User: The target is a Knr4/Smi1-like domain-containing protein from Pseudomonadota.

Target sequence: MEASAEALEALRMAAPRHLPADYYQLLAFSDGGECPCSAPPFNFCLDSADTASDAEQIAVLDRIAPSLFVFGSDGGEQLFAFDLRGSEPWPIVTFDGVDPDASIEIVASNFTEFLKWVD

Starting binder: DKKELLKEISKKYKKIMKNLKAFAFDALKLAPGEDKDEVIKEFLKKRRKIRVEMLKETLEVIEN

This is the structural model for those sequences.
């Protein structure tokens, strides 16, 4: 199922910085809400636009992992985020939601390279 | 101390997610093709809520 124009606009409003066009294009093609997971514990699950823009999630993440904008997970505690601290293109990091400060790792230099890595 | 509390949070939510995934897989096996979208939608809605609760519990440990 594709993300609605309204959901994508809400996500654009919720994101603190400009996010890559291919991220919004992916959501427009397949809003993350259409598949529970390809495989348990090893996969990448794209968050739906509604999930990525969830106000409660953003508020708590702003205190736990400021300047990281979460767009996905492994289906569990391992989160994937845009690292918005520098300048475009935003690196992609992963971190453990229950141990964020000690677990941040860069996994790709930009979203396009990340998509190649998960494919 | 805090490290042990965070480990307990992780264990708790791994079990909750395991149970949710098992329920969703069983529901997908039983659902007709057209109803599978609703099963997936409900699973993702619950997963989002579980993640937020996990993060809130983690924040309470970190801040206290």
């Amino acid at each position: 199922m594709e993300a609605s124009a309204e959901a994508l606009e809400a996500l654009r409003m919720a994101a603190p910085r400009h996010l890559p066009a291919d991220y919004y294009q992916l959501l427009a093609f397949s809003d993350g809400g259409e598949c529970p997971c390809s495989a348990p514990p090893f996969n990448f699950c794209l968050d739906s636009a509604d999930t990525a823009s969830d106000a409660e999630q953003i508020a708590v993440l702003d205190r736990i992992a400021p300047s990281l904008f979460v767009f996905g997970s492994d289906g569990g505690e391992q989160l994937f985020a845009f690292d918005l601290r520098g300048s475009e293109p935003w690196p992609i990091v992963t971190f453990d939601g229950v141990d964020p400060d000690a677990s941040i790792e860069i996994v790709a230099s930009n979203f396009t390279e990340f998509l190649k890595w998960v494919d | 101390d805090k490290k042990e509390l965070l480990k307990e949070i992780s264990k708790k939510y791994k079990k909750i997610m395991k149970n949710l995934k098992a329920f969703a897989f069983d529901a997908l096996k039983l659902a007709p093709g057209e109803d599978k979208d609703e099963v997936i939608k409900e699973f993702l809605k619950k997963r989002r809520k579980i993640r937020v609760e996990m993060l809130k519990e983690t924040l309470e440990v970190i801040e206290n």

All structures and binding outcomes here are computed, not measured.

How does I9W/F43M/T58F compare with the starting binder?

Expert: It probably does far worse, so the start remains the current lead. Binder I9 grazes target V98, T58 rests against it, and F43 lies on target P36. The variant has no reliable pose. Two large rings near V98 may crowd the interface, but no mutation is isolated.

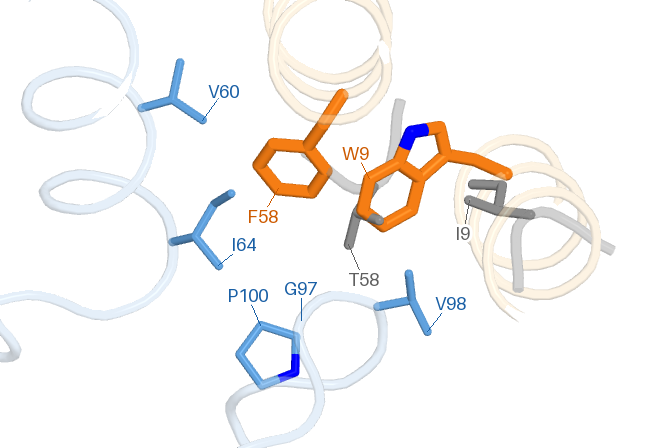
T58F and I9W near target I64, V98 and P100, with old side chains gray, new ones orange and target residues blue. Dashes in these pictures mark polar contacts in a single prediction; the discussion ignores those that don't recur across predictions.

User: Does R51E/L59I/E63M make it bind better?

Expert: No, predicted binding falls sharply, with no dependable pose. Binder R51 normally forms a salt bridge with target D47 and a hydrogen bond with Q57, so a glutamate there could be repelled. E63M also removes a salt bridge to target R63, and L59I reshapes the contact with target V60, R63 and I64.

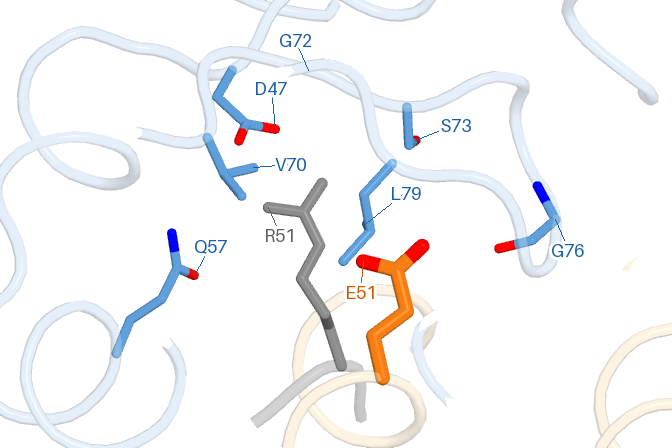
R51E near target D47, Q57 and L79.

User: Does I40L/L55H leave affinity intact?

Expert: No, predicted affinity drops steeply. Binder L55 sits against target V60, L61, I64 and G97. Histidine keeps the first three contacts but brings a polar ring into a greasy patch, the likelier problem. I40L loses only faint contacts with target E34 and P36.

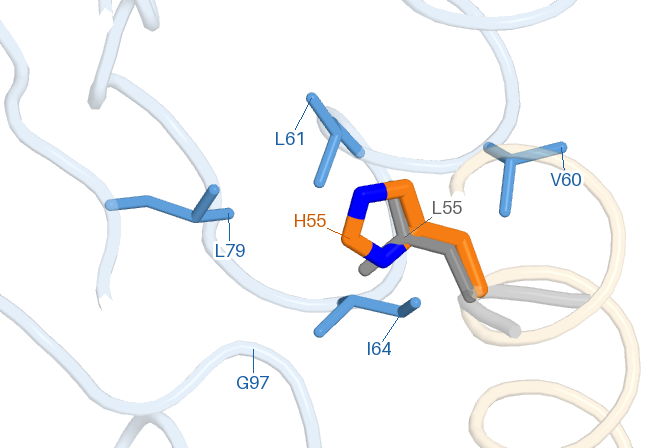
L55H near target V60, L61, I64 and G97.

User: Would I62F/E63Y be a gain or a loss?

Expert: A predicted loss. Binder I62 leans on target P100, whereas phenylalanine only brushes D99. Y63 trades the salt bridge with target R63 for a hydrogen bond to its backbone. Either could be responsible.

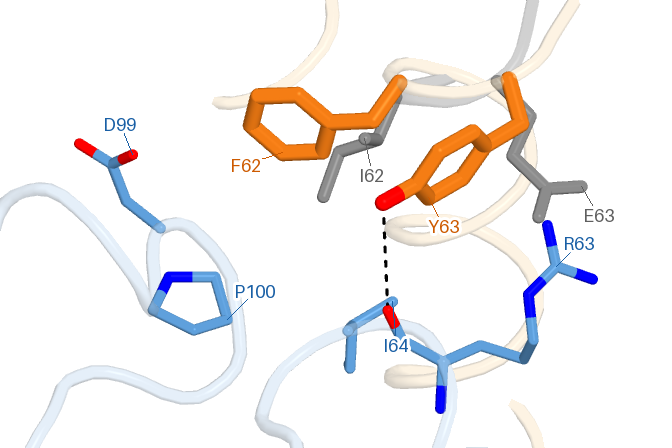
E63Y and I62F near target R63, D99 and P100.

User: Is K21Q/T58V favourable?

Expert: It is predicted to be neutral and is not kept. Binder position 21 just skims target G75 either way. Valine, similar in shape to threonine but nonpolar, keeps the contact with target V98 and adds I64, without evident benefit.

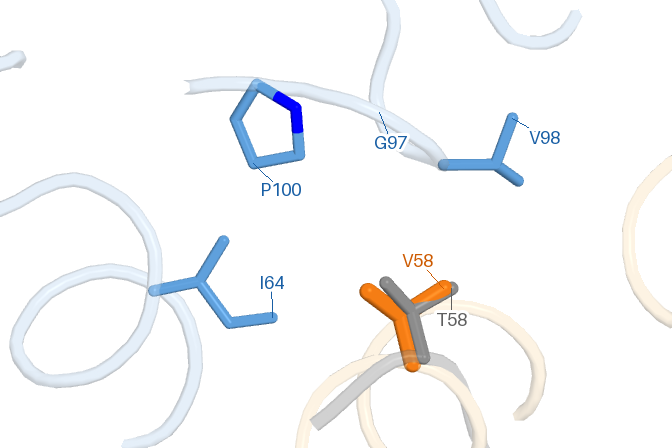
T58V near target I64 and V98.

User: How does K14I/E63Y compare with the current lead?

Expert: It probably matches it, and the lead stays. Binder position 14 hardly reaches target E77 before or after. Y63 lies against target R63 and bonds to its backbone. The salt bridge thus seems replaceable, which points to I62F in the earlier loss.

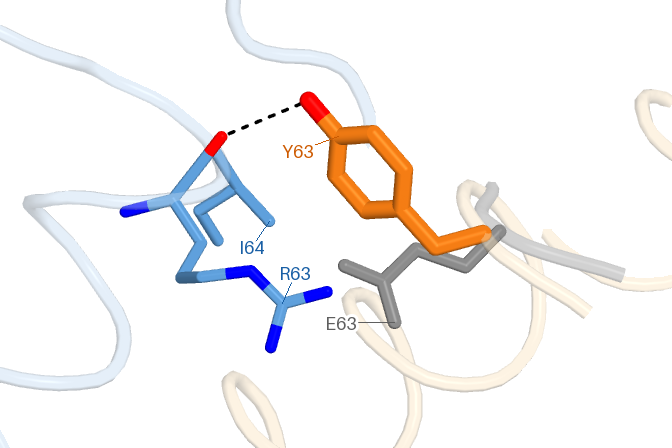
E63Y near target R63 and I64.

User: Does F43N/R48L improve binding?

Expert: No, it is expected to bind worse. Binder N43 gives up phenylalanine's contact with target P36. L48 still touches target T51 but loses arginine's hydrogen bond to the D50 backbone and its contact with D54. Their effects cannot be separated.

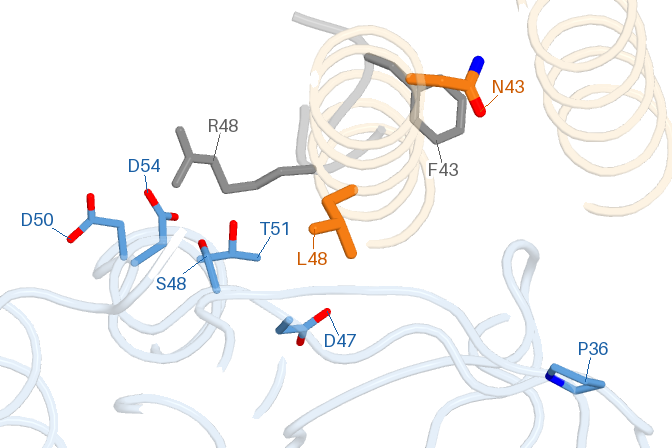
R48L and F43N near target P36, D50, T51 and D54.

User: Does affinity survive F25G/R51Q/K56Y?

Expert: No, modelled affinity drops, and the pose shifts. Binder Q51 bonds to target S73 and the G76 backbone, abandoning D47, Q57 and L79. Y56 replaces a salt bridge to target E56 with a hydrogen bond. Position 25 makes no lasting contact, though glycine may loosen the binder's first helix.

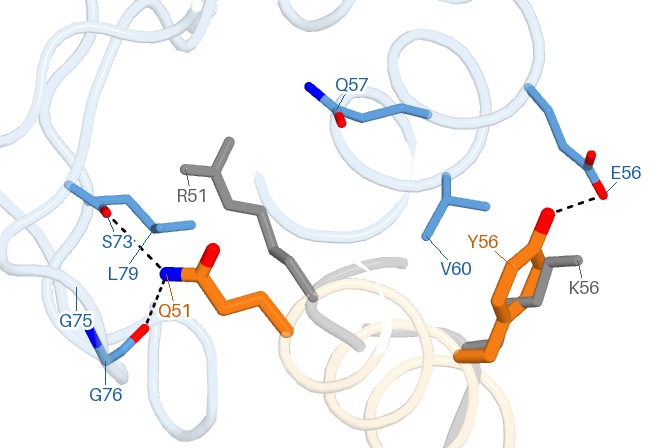
R51Q and K56Y near target E56, Q57, S73 and G76.

User: Is L6Y/L55V/L59F a gain or a loss?

Expert: A large predicted loss, with no trustworthy pose. Binder L55 and L59 together cover target V60 and I64. Valine may be too short and phenylalanine too bulky for that surface. L6Y also enlarges a residue that only grazes target V98.

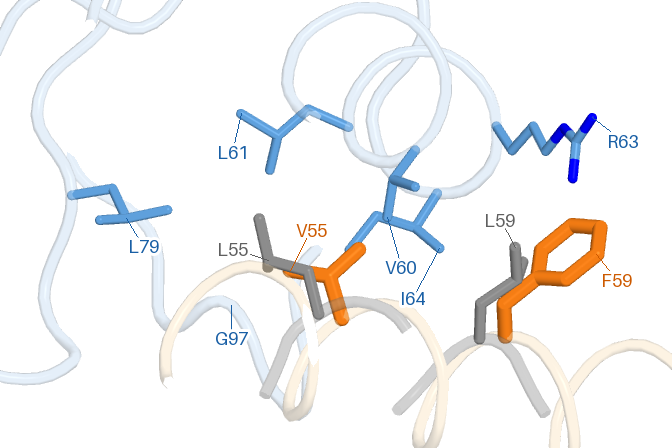
L55V and L59F near target V60, L61 and I64.

User: Is R51V/V52R/M54R a favourable change?

Expert: No, it is predicted to be highly unfavourable, and no pose is convincing. Valine cannot reproduce binder R51's bridge to target D47. Long, charged arginines also replace V52, against target E56 and Q57, and M54, against E77 and V98. Nearby acidic residues apparently do not guarantee that an arginine fits.

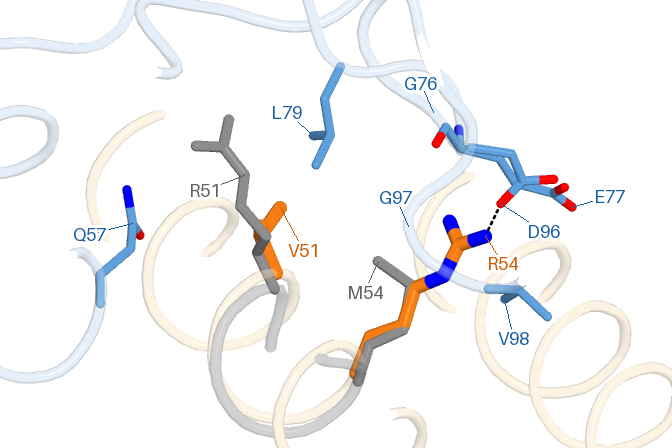
M54R and R51V near target Q57, E77, L79 and V98.

User: How does A24L/V52L/T58V fare against the current lead?

Expert: It probably outperforms it and becomes the new lead. Binder L24 reaches target P36, which alanine did not. L52 keeps the contacts with target E56 and Q57, perhaps fitting more snugly, and V58 stays on V98. Binder R48 gains a salt bridge to target D54. Since T58V was in a neutral variant, the leucines are likelier contributors.

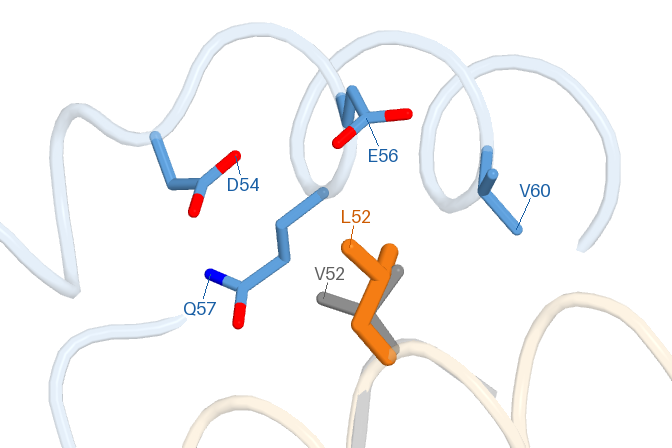
V52L near target E56 and Q57.

User: Does I9M/L24V/I62S strengthen binding?

Expert: No, computed binding is weaker. Binder V24 and S62 are shorter than their predecessors and only skim target P36 and I64, respectively. Position 9 stays marginal at target V98. Lost nonpolar contact plausibly outweighs new salt bridges from binder K3 and K14.

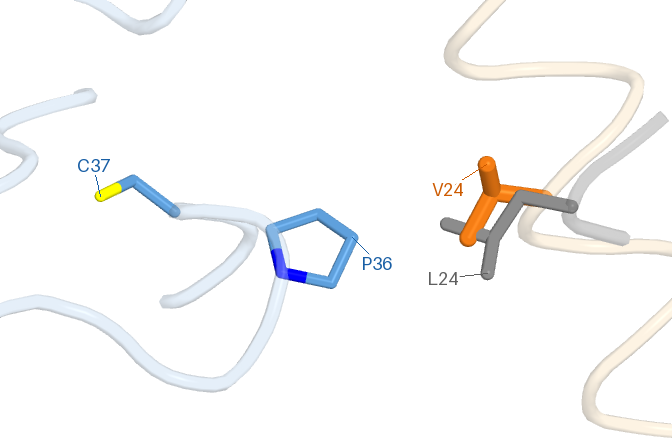
L24V near target P36.

User: Does R47H/R48A/L59K preserve affinity?

Expert: Yes, predicted affinity holds, though the lead is unchanged. Binder H47 swaps a salt bridge with target E34 for hydrogen bonds to the G75 and G76 backbone. A48 retains only target T51, so R48's polar contacts are either dispensable or compensated. K59 still covers target V60, R63 and I64, presumably using its hydrocarbon stem.

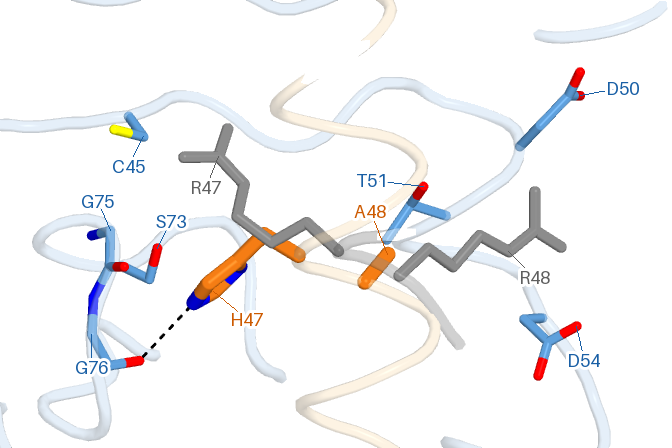
R47H and R48A near target T51, D54, G75 and G76.

User: Would M54D/K56Y gain or lose binding?

Expert: It is predicted to lose heavily, with no reliable pose. Binder M54 nestles against target E77, G97 and V98, where aspartate would put a negative charge beside a glutamate and a nonpolar surface. K56Y also removes the salt bridge to target E56, so blame may be shared.

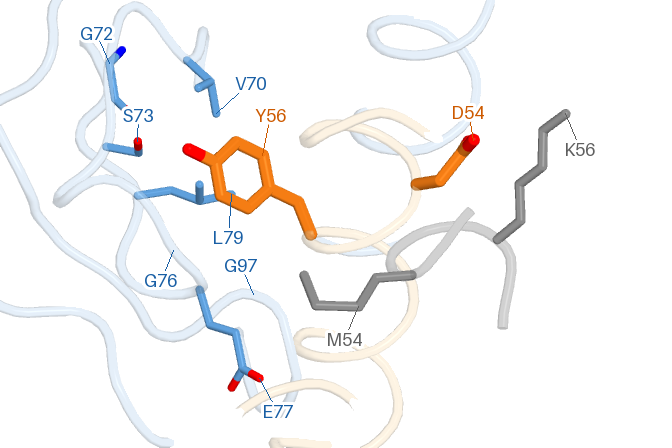
M54D and K56Y, with the variant overlaid on the earlier design's pose, near target E77, L79 and G97.

User: Is M17F/R47Y favourable for binding?

Expert: Yes, it is predicted to be favourable and becomes the current lead. Binder M17 only brushes target G75, while F17 lies on G76 and E77. Y47 gives up the bridge to target E34 but covers S73, G75 and G76, hydrogen bonding to S73 and the G76 backbone. Glycines leave the backbone exposed, which probably suits flat rings. Binder K14 and K21 also engage this loop, while L24 leaves target P36.

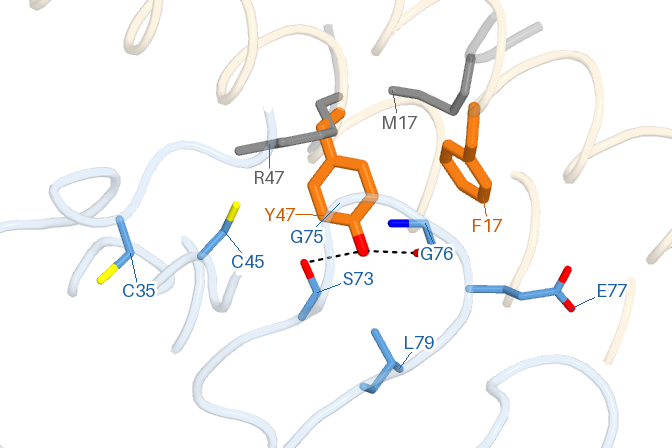
R47Y and M17F near target S73, G75, G76 and E77.

User: How does F17T/L24I/L52V compare with the current lead?

Expert: It probably underperforms. Binder T17 keeps target G76 but loses E77, and V52 keeps target E56 but loses Q57. Position 24 has no lasting contact either way, so the smaller side chains at 17 and 52 are the likelier cause.

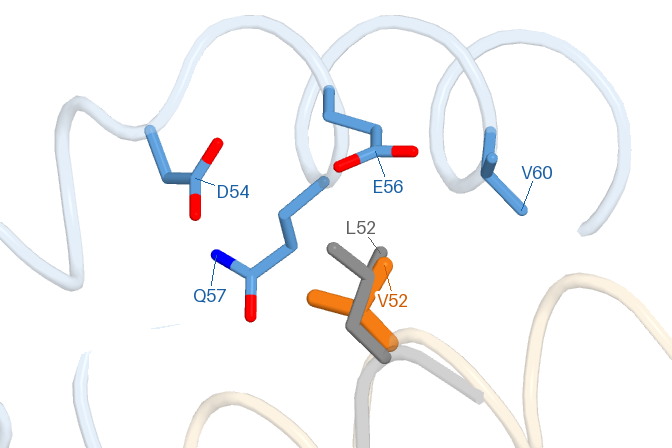
L52V near target E56 and Q57.

User: Does K14T/D26R make it bind better?

Expert: No, predicted binding stays about the same, so it is not kept. Binder T14 replaces lysine's salt bridge to target E77 with hydrogen bonds, apparently an even trade. Position 26 stays off the interface.

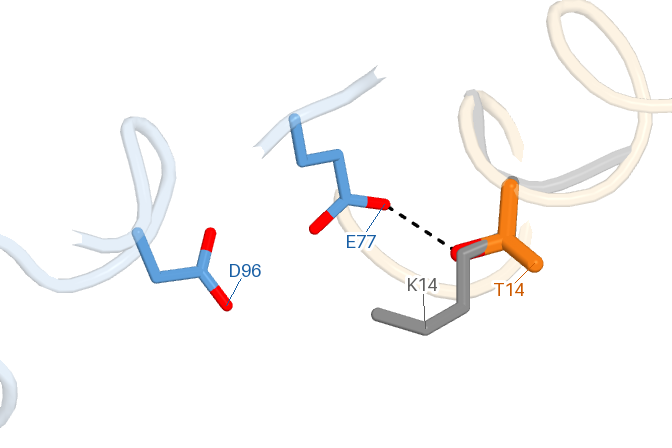
K14T near target E77.

User: Which design is best overall, and what does this target want?

Expert: The best predicted design carries M17F/A24L/R47Y/V52L/T58V and has a confidently modelled interface.

Final binder: DKKELLKEISKKYKKIFKNLKAFLFDALKLAPGEDKDEVIKEFLKKYRKIRLEMLKEVLEVIEN

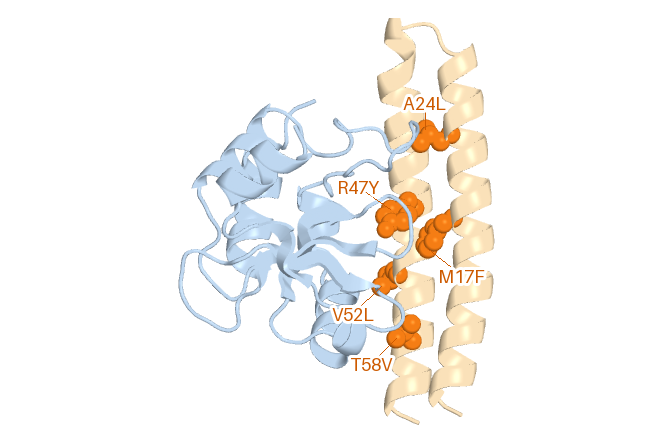
The final complex, with the target pale blue, the binder pale orange and side chains changed from the start as orange spheres.

The predictions favor a nonpolar face on the binder's second helix: M54, L55, V58 and I62 against target L61, I64, G97 and V98. Beside it, they favor binder R51 pairing with target D47, L52 against target E56 and Q57, and K56 bridging to E56. Aromatic rings at binder 17 and 47 appear to suit the target's S73 to E77 loop. Binder positions 14, 48, 59 and 63 tolerate some alternatives.

Most mutations come in groups, so individual roles are inferred. The predictions argue against replacing binder R51, putting charge at 54, making 55 polar or shorter, shrinking 17 or 62, and placing bulky rings at 58, 59 or 62.